**Substitutions in a minibinder against an ASCH domain-containing protein**

The target is an ASCH domain-containing protein from Hymenobacter, and the binder is a 65-residue minibinder.

Target sequence: MKIPSEAAKPAIIHYSAQSGNACLPDLLDALQHALAGDLYWETQLQRVRQQSGATIHIGVFIEPYLQFILEGKKTLESRFSVNRTAPYRQVRDGDILLLKRSGGPIVGICCITHAWFHVLDPKTWSSLQSQYAQALCISDPAFWQEKQKANYASLMQVRYVRPITPTISFIKSDRRGWLALIQPEIPAQCL

Starting binder sequence: QSPFANVSPEELRQLRRFERLYNRRYGGGKARRFSPSELYDKAYAHIDFFDAVMNSEDDEDLLRR

Computed backbone of the complex, before any changes:
Amino acid sequence: MKIPSEAAKPAIIHYSAQSGNACLPDLLDALQHALAGDLYWETQLQRVRQQSGATIHIGVFIEPYLQFILEGKKTLESRFSVNRTAPYRQVRDGDILLLKRSGGPIVGICCITHAWFHVLDPKTWSSLQSQYAQALCISDPAFWQEKQKANYASLMQVRYVRPITPTISFIKSDRRGWLALIQPEIPAQCL
Amino acid sequence: QSPFANVSPEELRQLRRFERLYNRRYGGGKARRFSPSELYDKAYAHIDFFDAVMNSEDDEDLLRR
């Protein structure tokens, strides 16, 4: 993979749990620059700037699954957890997902067009494996055995996948593989 | 699909480091050798841990929980 160090520097965004969503304006600026000229993504980013409660997620991905998403081969992502941690019940249809390479930068963007969630038991496990393994691009049954202790599943259909050039360095000390950056919701006084 | 067709020597070194740390954290005191395909699947199943490994060179801190 070619390193884009000679023509442009990637934007660098620092995240920490104590600063929370403070990085969001700089992240949106970097995304706007990288996506300039794309009407769909310009519209989506403008909506995020202007709407309380709008959410950008950052998911950590590894090869080969990241490349499958970027190529459009993988349109379904899943996350499994013991506890009710992100993304479980924290993703809404229309949310933006940034594709961050593990140990690396944000390399892509997509829209989560549909999200749904399961509380897992043995019947649900059998159903998820049989129904979704192909769409998840999971061929090894050992994956499902490794996740047998999970109590929660989040399933997210992704579309409008676009590589981001230049890439965006996202530096976090947080060990979580999924982060939600939420515009603060302004309480409604009267509807 | 062939994960090693697209894996640089640096990526392979990182996978083998992950293998060592995975064994220490999840292996119950046993050191197992995994195929590269198995390592990708284990990394995917433990993506928070894999990401922590990729972001730190401090093995002892990574194993602390």

Structures and changes in binding alike are computed here; none was measured.

1. Take the starting binder as the reference, and consider L to S at position 62, in the loop near the binder's C-terminal end. With that substitution in place, would the binder hold onto the target more firmly?

Prediction: Yes, more firmly. The starting binder has no settled modelled pose, so there are no reliable old contacts to compare. In the new model, S62 makes no lasting contact with the target. The substitution trades a greasy side chain for a small polar one, but the contacts don't explain the gain. The candidate with S62 becomes the reference.

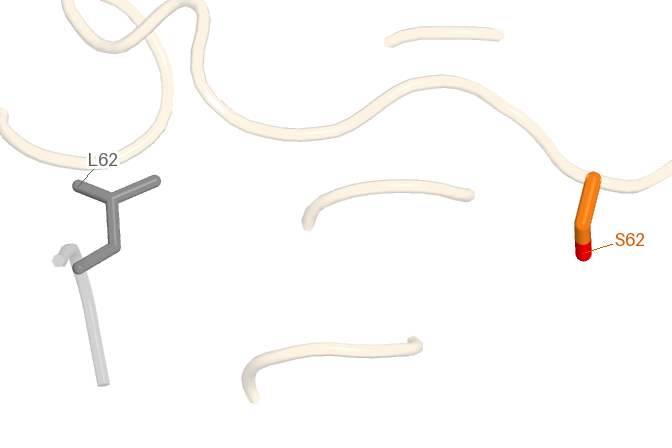
Close-up of L to S at position 62, with the old binder laid onto the new pose, the old side chain gray and the new one orange; target residues would be blue, but none is close enough to be drawn. Dashes in these pictures mark polar contacts in a single prediction; the text follows the consensus of the predictions, so the two can differ.

2. The next candidate carries two substitutions, Y to T at position 22 in helix 1 and F to Y at position 50 in helix 3. Classify it as affinity-enhancing, affinity-reducing, or neutral toward the target.

Prediction: Affinity-reducing, by a large margin. In the reference, Y22 hydrogen-bonds to the target's E146, while F50 lies against the target's I62 and S102. The candidate has no settled pose, so its new contacts can't be read. One plausible reason is that T is too short to replace Y's reach toward E146. The two substitutions came together, so the loss can't be assigned to either. The reference stays as it was.

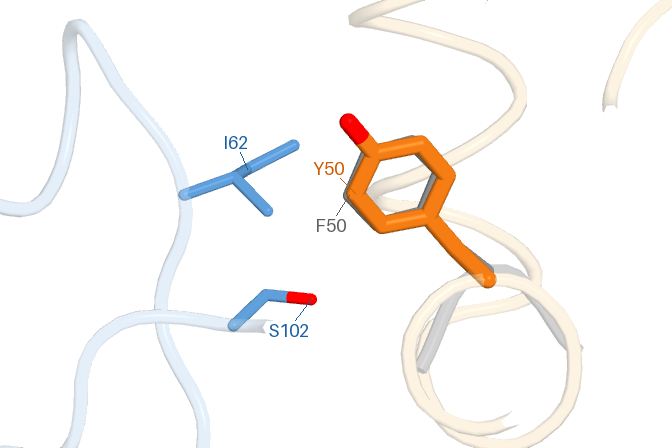
Close-up of F to Y at position 50, with the target's I62 and S102.

3. Can you tell me whether Y to A at position 40, in helix 2, makes the binder better, worse, or the same as the reference?

Prediction: About the same. Y40 rests against the target's I62 and E63; the much smaller A40 touches Y65 instead. Nearby, the binder's D41 gains a hydrogen bond to the backbone of the target's D140, and Y44 gains contact with E77 and a hydrogen bond to S78. Against that, F4 loses E63, Y44 loses I62 and A52 loses R175. The gains and losses may roughly cancel. The reference keeps Y40.

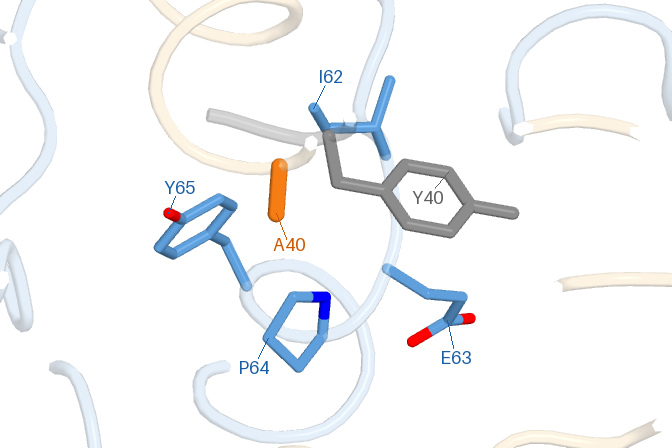
Close-up of Y to A at position 40, with the target's I62, E63, P64 and Y65.

4. What is the likely effect of combining A to L at position 45, in helix 2, with D to E at position 51, in helix 3?

Prediction: Likely a loss in binding. In the reference, A45 sits snugly against the target's E146 and K147, and its backbone hydrogen-bonds to K147. D51 touches V60, hydrogen-bonds to S102 and forms a salt bridge with K172. The candidate's pose is unsettled, so none of these contacts can be followed. Both new side chains are larger than the old ones, and crowding is a possible cause, but the pair leaves open which one matters. The reference is unchanged.

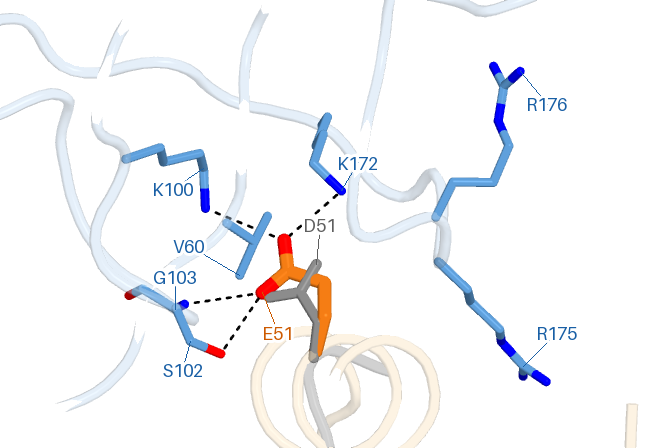
Close-up of D to E at position 51, with the target's V60, K100, S102, G103, K172, R175 and R176.

5. If you tried D to S at position 41, in helix 2, what outcome for binding would you anticipate?

Prediction: An improvement. D41 hydrogen-bonds to the target's Y65, but its negative charge also lies close to that of D140. S41 gives up the hydrogen bond and rests against D140, A142 and F143. Elsewhere, S37 gains a hydrogen bond to D140 and K42 gains contact with E146, while F4 loses E63 and Y40 loses I62. Relief from the repulsion between two acids is a likely reason. The candidate with S41 becomes the reference.

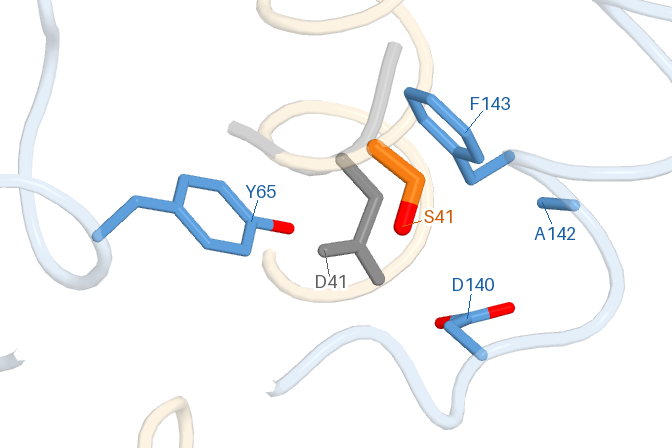
Close-up of D to S at position 41, with the target's Y65, D140, A142 and F143.

6. Now take Y to A at position 40 together with S to A at position 41, neighbors in helix 2. Does this pair impair binding to the target?

Prediction: No, it improves binding. Y40 leans on the target's E63 and P64, whereas A40 only grazes I62, E63, P64 and Y65. A41 keeps the same neighbors S41 had: D140, A142 and F143. The backbone of E38 gains a hydrogen bond to D140, and K42 gains contact with A142, although E11 now sits near the like-charged E63. Small, nonpolar side chains seem to suit this stretch. Y40A was roughly neutral when tried alone, but that was with D41 beside it, so the credit can't be divided. The candidate with A40 and A41 becomes the reference.

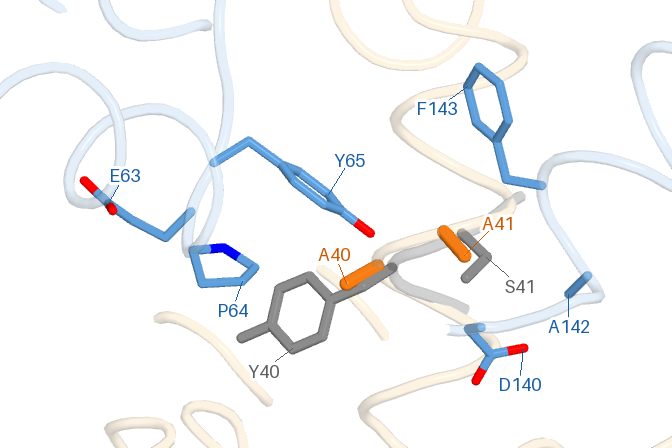
Close-up of Y to A at position 40 and S to A at position 41, with the target's E63, P64, Y65, D140, A142 and F143.

7. Suppose A at position 41 went back to S while D at position 51 became N. Would the binder hold onto the target more firmly?

Prediction: No, far less firmly. S41 gains hydrogen bonds to the target's Y65 and D140 but loses contact with A142 and F143. N51 keeps V60 and the hydrogen bond to S102, and adds one to the backbone of R175, yet the salt bridge D51 made with K172 is gone. E38 also loses its backbone hydrogen bond to D140, and K42 its contact with A142. N carries no charge to pair with K172, which may contribute, but the two substitutions aren't separated. The reference stays.

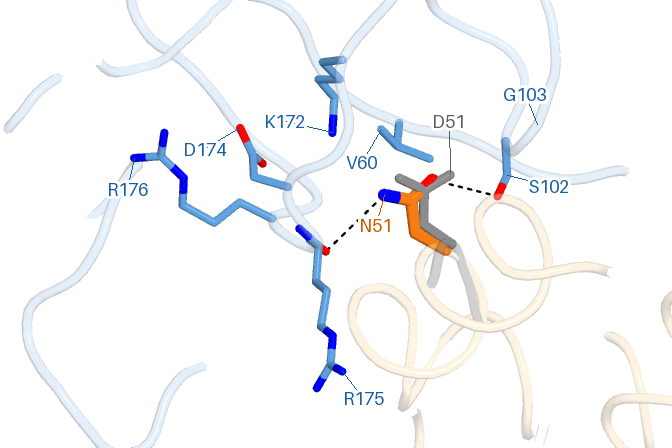
Close-up of D to N at position 51, with the target's V60, S102, G103, K172, D174, R175 and R176.

8. Classify F to Y at position 4, in the N-terminal loop, as affinity-enhancing, affinity-reducing, or neutral toward the target.

Prediction: Neutral. Both side chains rest on the target's P64, and Y4 adds a hydrogen bond to Y65. A52, in helix 3, loses its contact with R175. The aromatic ring is kept, which fits a small effect; the extra hydrogen bond brings no visible benefit. The reference keeps F4.

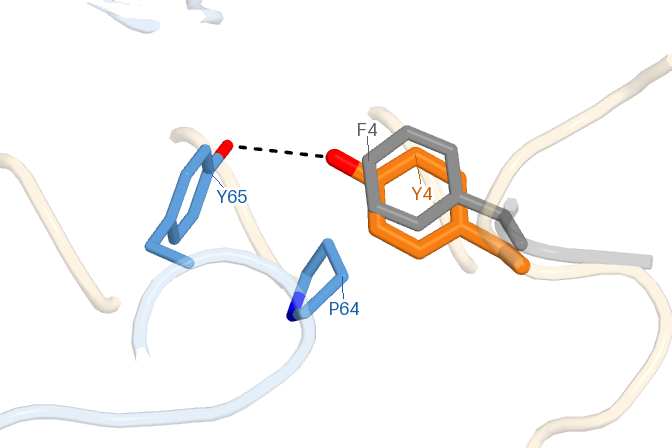
Close-up of F to Y at position 4, with the target's P64 and Y65.

9. Is the candidate with S to H at position 37, in helix 2, better, worse, or the same as the reference?

Prediction: Better. S37 hydrogen-bonds to the target's D140, while H37 only brushes against it, so the local contact weakens. The gains lie in the N-terminal loop: N6 and V7 now rest on E63, and the backbone of N6 hydrogen-bonds to R101. E11 is no longer crowded against the like-charged E63. F4 loses P64, and E38 loses its backbone hydrogen bond to D140. The improvement may come from this rearrangement rather than from H37's own contact. The candidate with H37 becomes the reference.

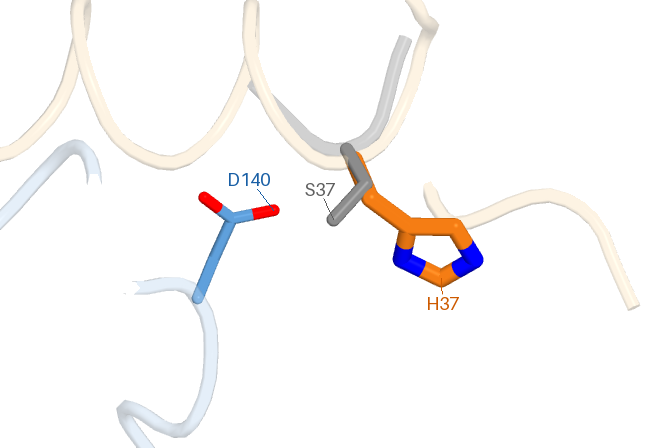
Close-up of S to H at position 37, with the target's D140.

10. What is the likely effect of A to Y at position 40 combined with A to S at position 41?

Prediction: Likely a large loss in binding. Y40 makes fuller contact with the target's E63 and P64 than A40 did, and S41 adds hydrogen bonds to Y65 and D140 while still touching D140 and F143. The losses are in the N-terminal loop, where P3 leaves P64 and N6 gives up both E63 and its backbone hydrogen bond to R101. The bulk of Y40 may disturb that loop, though the pair doesn't show which substitution is responsible. The reference keeps both alanines.

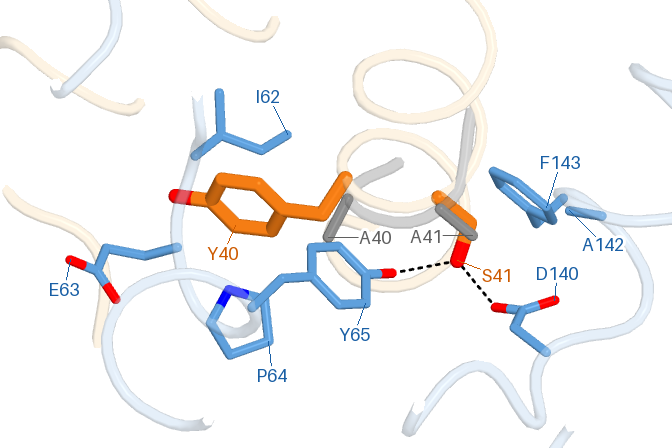
Close-up of A to Y at position 40 and A to S at position 41, with the target's I62, E63, P64, Y65, D140, A142 and F143.

11. If you tried Y to F at position 44 and A to Q at position 45, both in helix 2, what outcome for binding would you anticipate?

Prediction: A steep decline. Y44 is nestled among the target's F61, I62, Y65, I138 and F143, and also hydrogen-bonds to E77. A45 touches F143, E146 and K147, with a backbone hydrogen bond to K147. The candidate has no settled pose. F keeps the ring but lacks the hydroxyl needed for the bond to E77, and Q is bulkier than A; either could matter. The reference is unchanged.

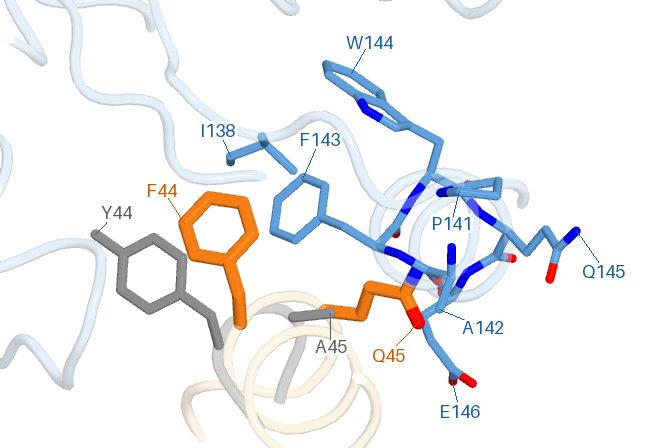
Close-up of Y to F at position 44 and A to Q at position 45, laid onto the earlier design's pose, with the target's I138, P141, A142, F143, W144, Q145 and E146.

12. Does H to D at position 46, in the loop between helices 2 and 3, impair binding of this binder to the target?

Prediction: Yes, binding is badly impaired. H46 hydrogen-bonds to the target's E146 and rests against it; D46 makes no lasting contact. An acid facing another acid should be repelled, which is a likely reason. The N-terminal loop changes too: N6 and V7 lose E63, and N6 loses its backbone hydrogen bond to R101. P3 gains F68 and F4 gains P64, while E11 returns to the neighborhood of E63. The reference keeps H46.

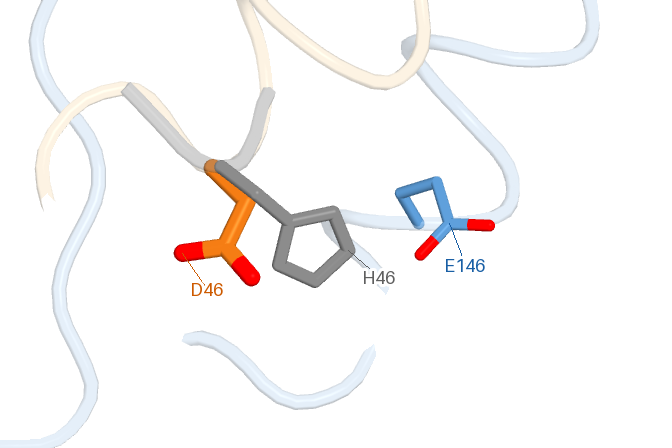
Close-up of H to D at position 46, with the target's E146.

13. With H in place of Y at position 44, would the binder hold onto the target more firmly?

Prediction: No, less firmly. H44 still touches the target's Y65, I138 and F143, but it loses F61, I62 and the hydrogen bond to E77. H is smaller and more polar than Y, a poorer match for this largely greasy pocket. In the N-terminal loop, P3 moves from P64 to F68, F4 gains P64, and N6 loses both E63 and its backbone bond to R101. E11 again lies close to E63. The reference keeps Y44.

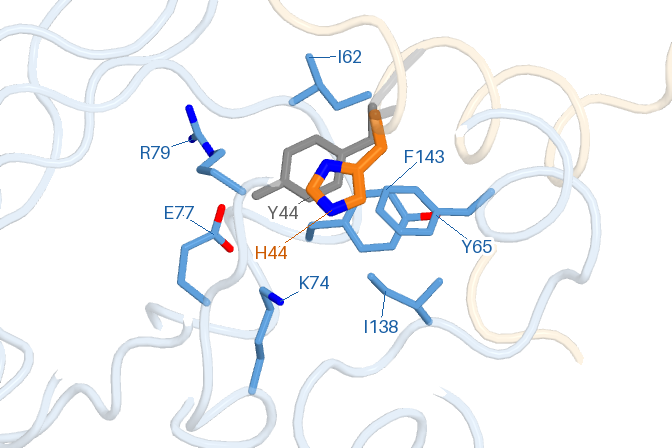
Close-up of Y to H at position 44, with the target's I62, Y65, K74, E77, R79, I138 and F143.

14. Classify the candidate with E to R at position 11, in helix 1, and E to K at position 38, in helix 2, as affinity-enhancing, affinity-reducing, or neutral toward the target.

Prediction: Affinity-reducing, strongly. E11 forms a salt bridge with the target's R101. R11 instead rests on E63 and hydrogen-bonds to its backbone. Position 38 grazes D140 and A142 before and after. The whole pose shifts, P3 loses P64, and N6 loses E63 and its backbone hydrogen bond to R101. R11 can't form a salt bridge with another arginine, a likely part of the loss, but K38 came with it and may share the blame. The reference stays.

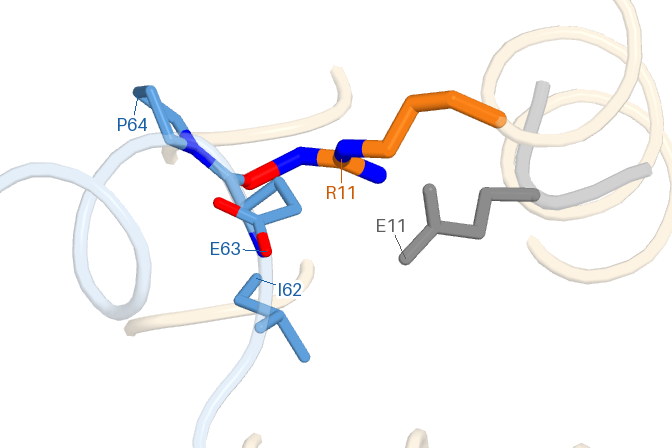
Close-up of E to R at position 11, with the old binder laid onto the new pose and the target's I62, E63 and P64.

15. Is the candidate with A to V at position 40 better, worse, or the same as the reference?

Prediction: Worse. A40 only skims the target's I62, E63, P64 and Y65, while V40 sits firmly against Y65. H37 gains a hydrogen bond to D140. Even so, N6 and V7 lose E63, and N6 loses its backbone hydrogen bond to R101. The added bulk may cost more in the N-terminal loop than it earns at Y65. The reference keeps A40.

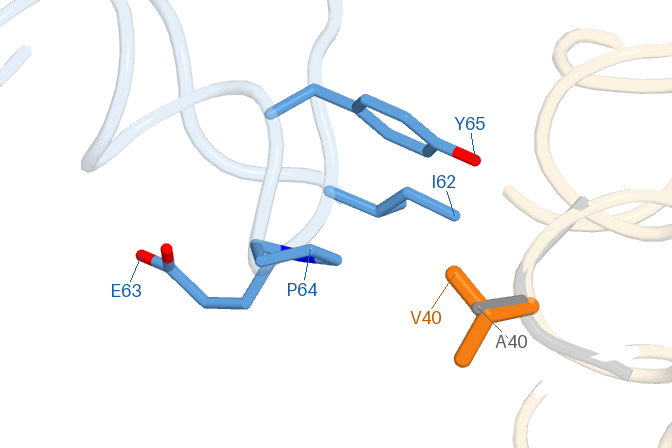
Close-up of A to V at position 40, with the target's I62, E63, P64 and Y65.

The reference left standing is the overall best. It differs from the starting binder by H37, A40, A41 and S62, is predicted to bind far better, and has a confident modelled interface.

Final binder sequence: QSPFANVSPEELRQLRRFERLYNRRYGGGKARRFSPHELAAKAYAHIDFFDAVMNSEDDEDSLRR

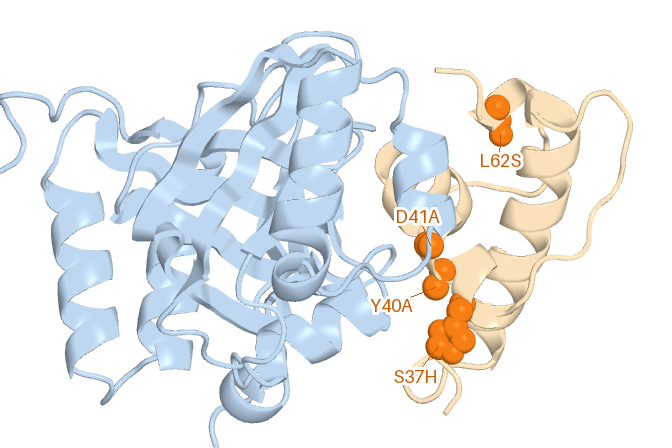
The whole final complex, with the target pale blue, the binder pale orange, and the side chains that differ from the start shown as orange spheres.

What does this target want from a binder? The predictions favor an aromatic side chain with a hydroxyl at position 44, filling the pocket formed by F61, I62, Y65, I138 and F143 and bonding to E77. H there is predicted to be worse, and F did badly alongside a second substitution. They also favor H at 46 beside E146, where an acid is strongly disfavored.

Positions 40 and 41 appear to want small side chains. At 40, V is predicted to weaken the final arrangement, though Y and A ranked alike in an earlier one. At 41, S beats D, which sits too near D140; A looks better still, but it was never tested apart from other substitutions.

Three further preferences rest on paired substitutions, so they are less certain: small A at 45, acidic D at 51 to pair with K172, and acidic E at 11 to pair with R101. Y22, near E146, and F50, against I62 and S102, are also best left alone on present evidence.

Finally, watch the N-terminal loop. N6's contacts with E63 and R101 appeared with the gain from H37 and vanished in several weaker candidates. A substitution that improves its own local contact can still be predicted to lose overall if it disturbs that loop.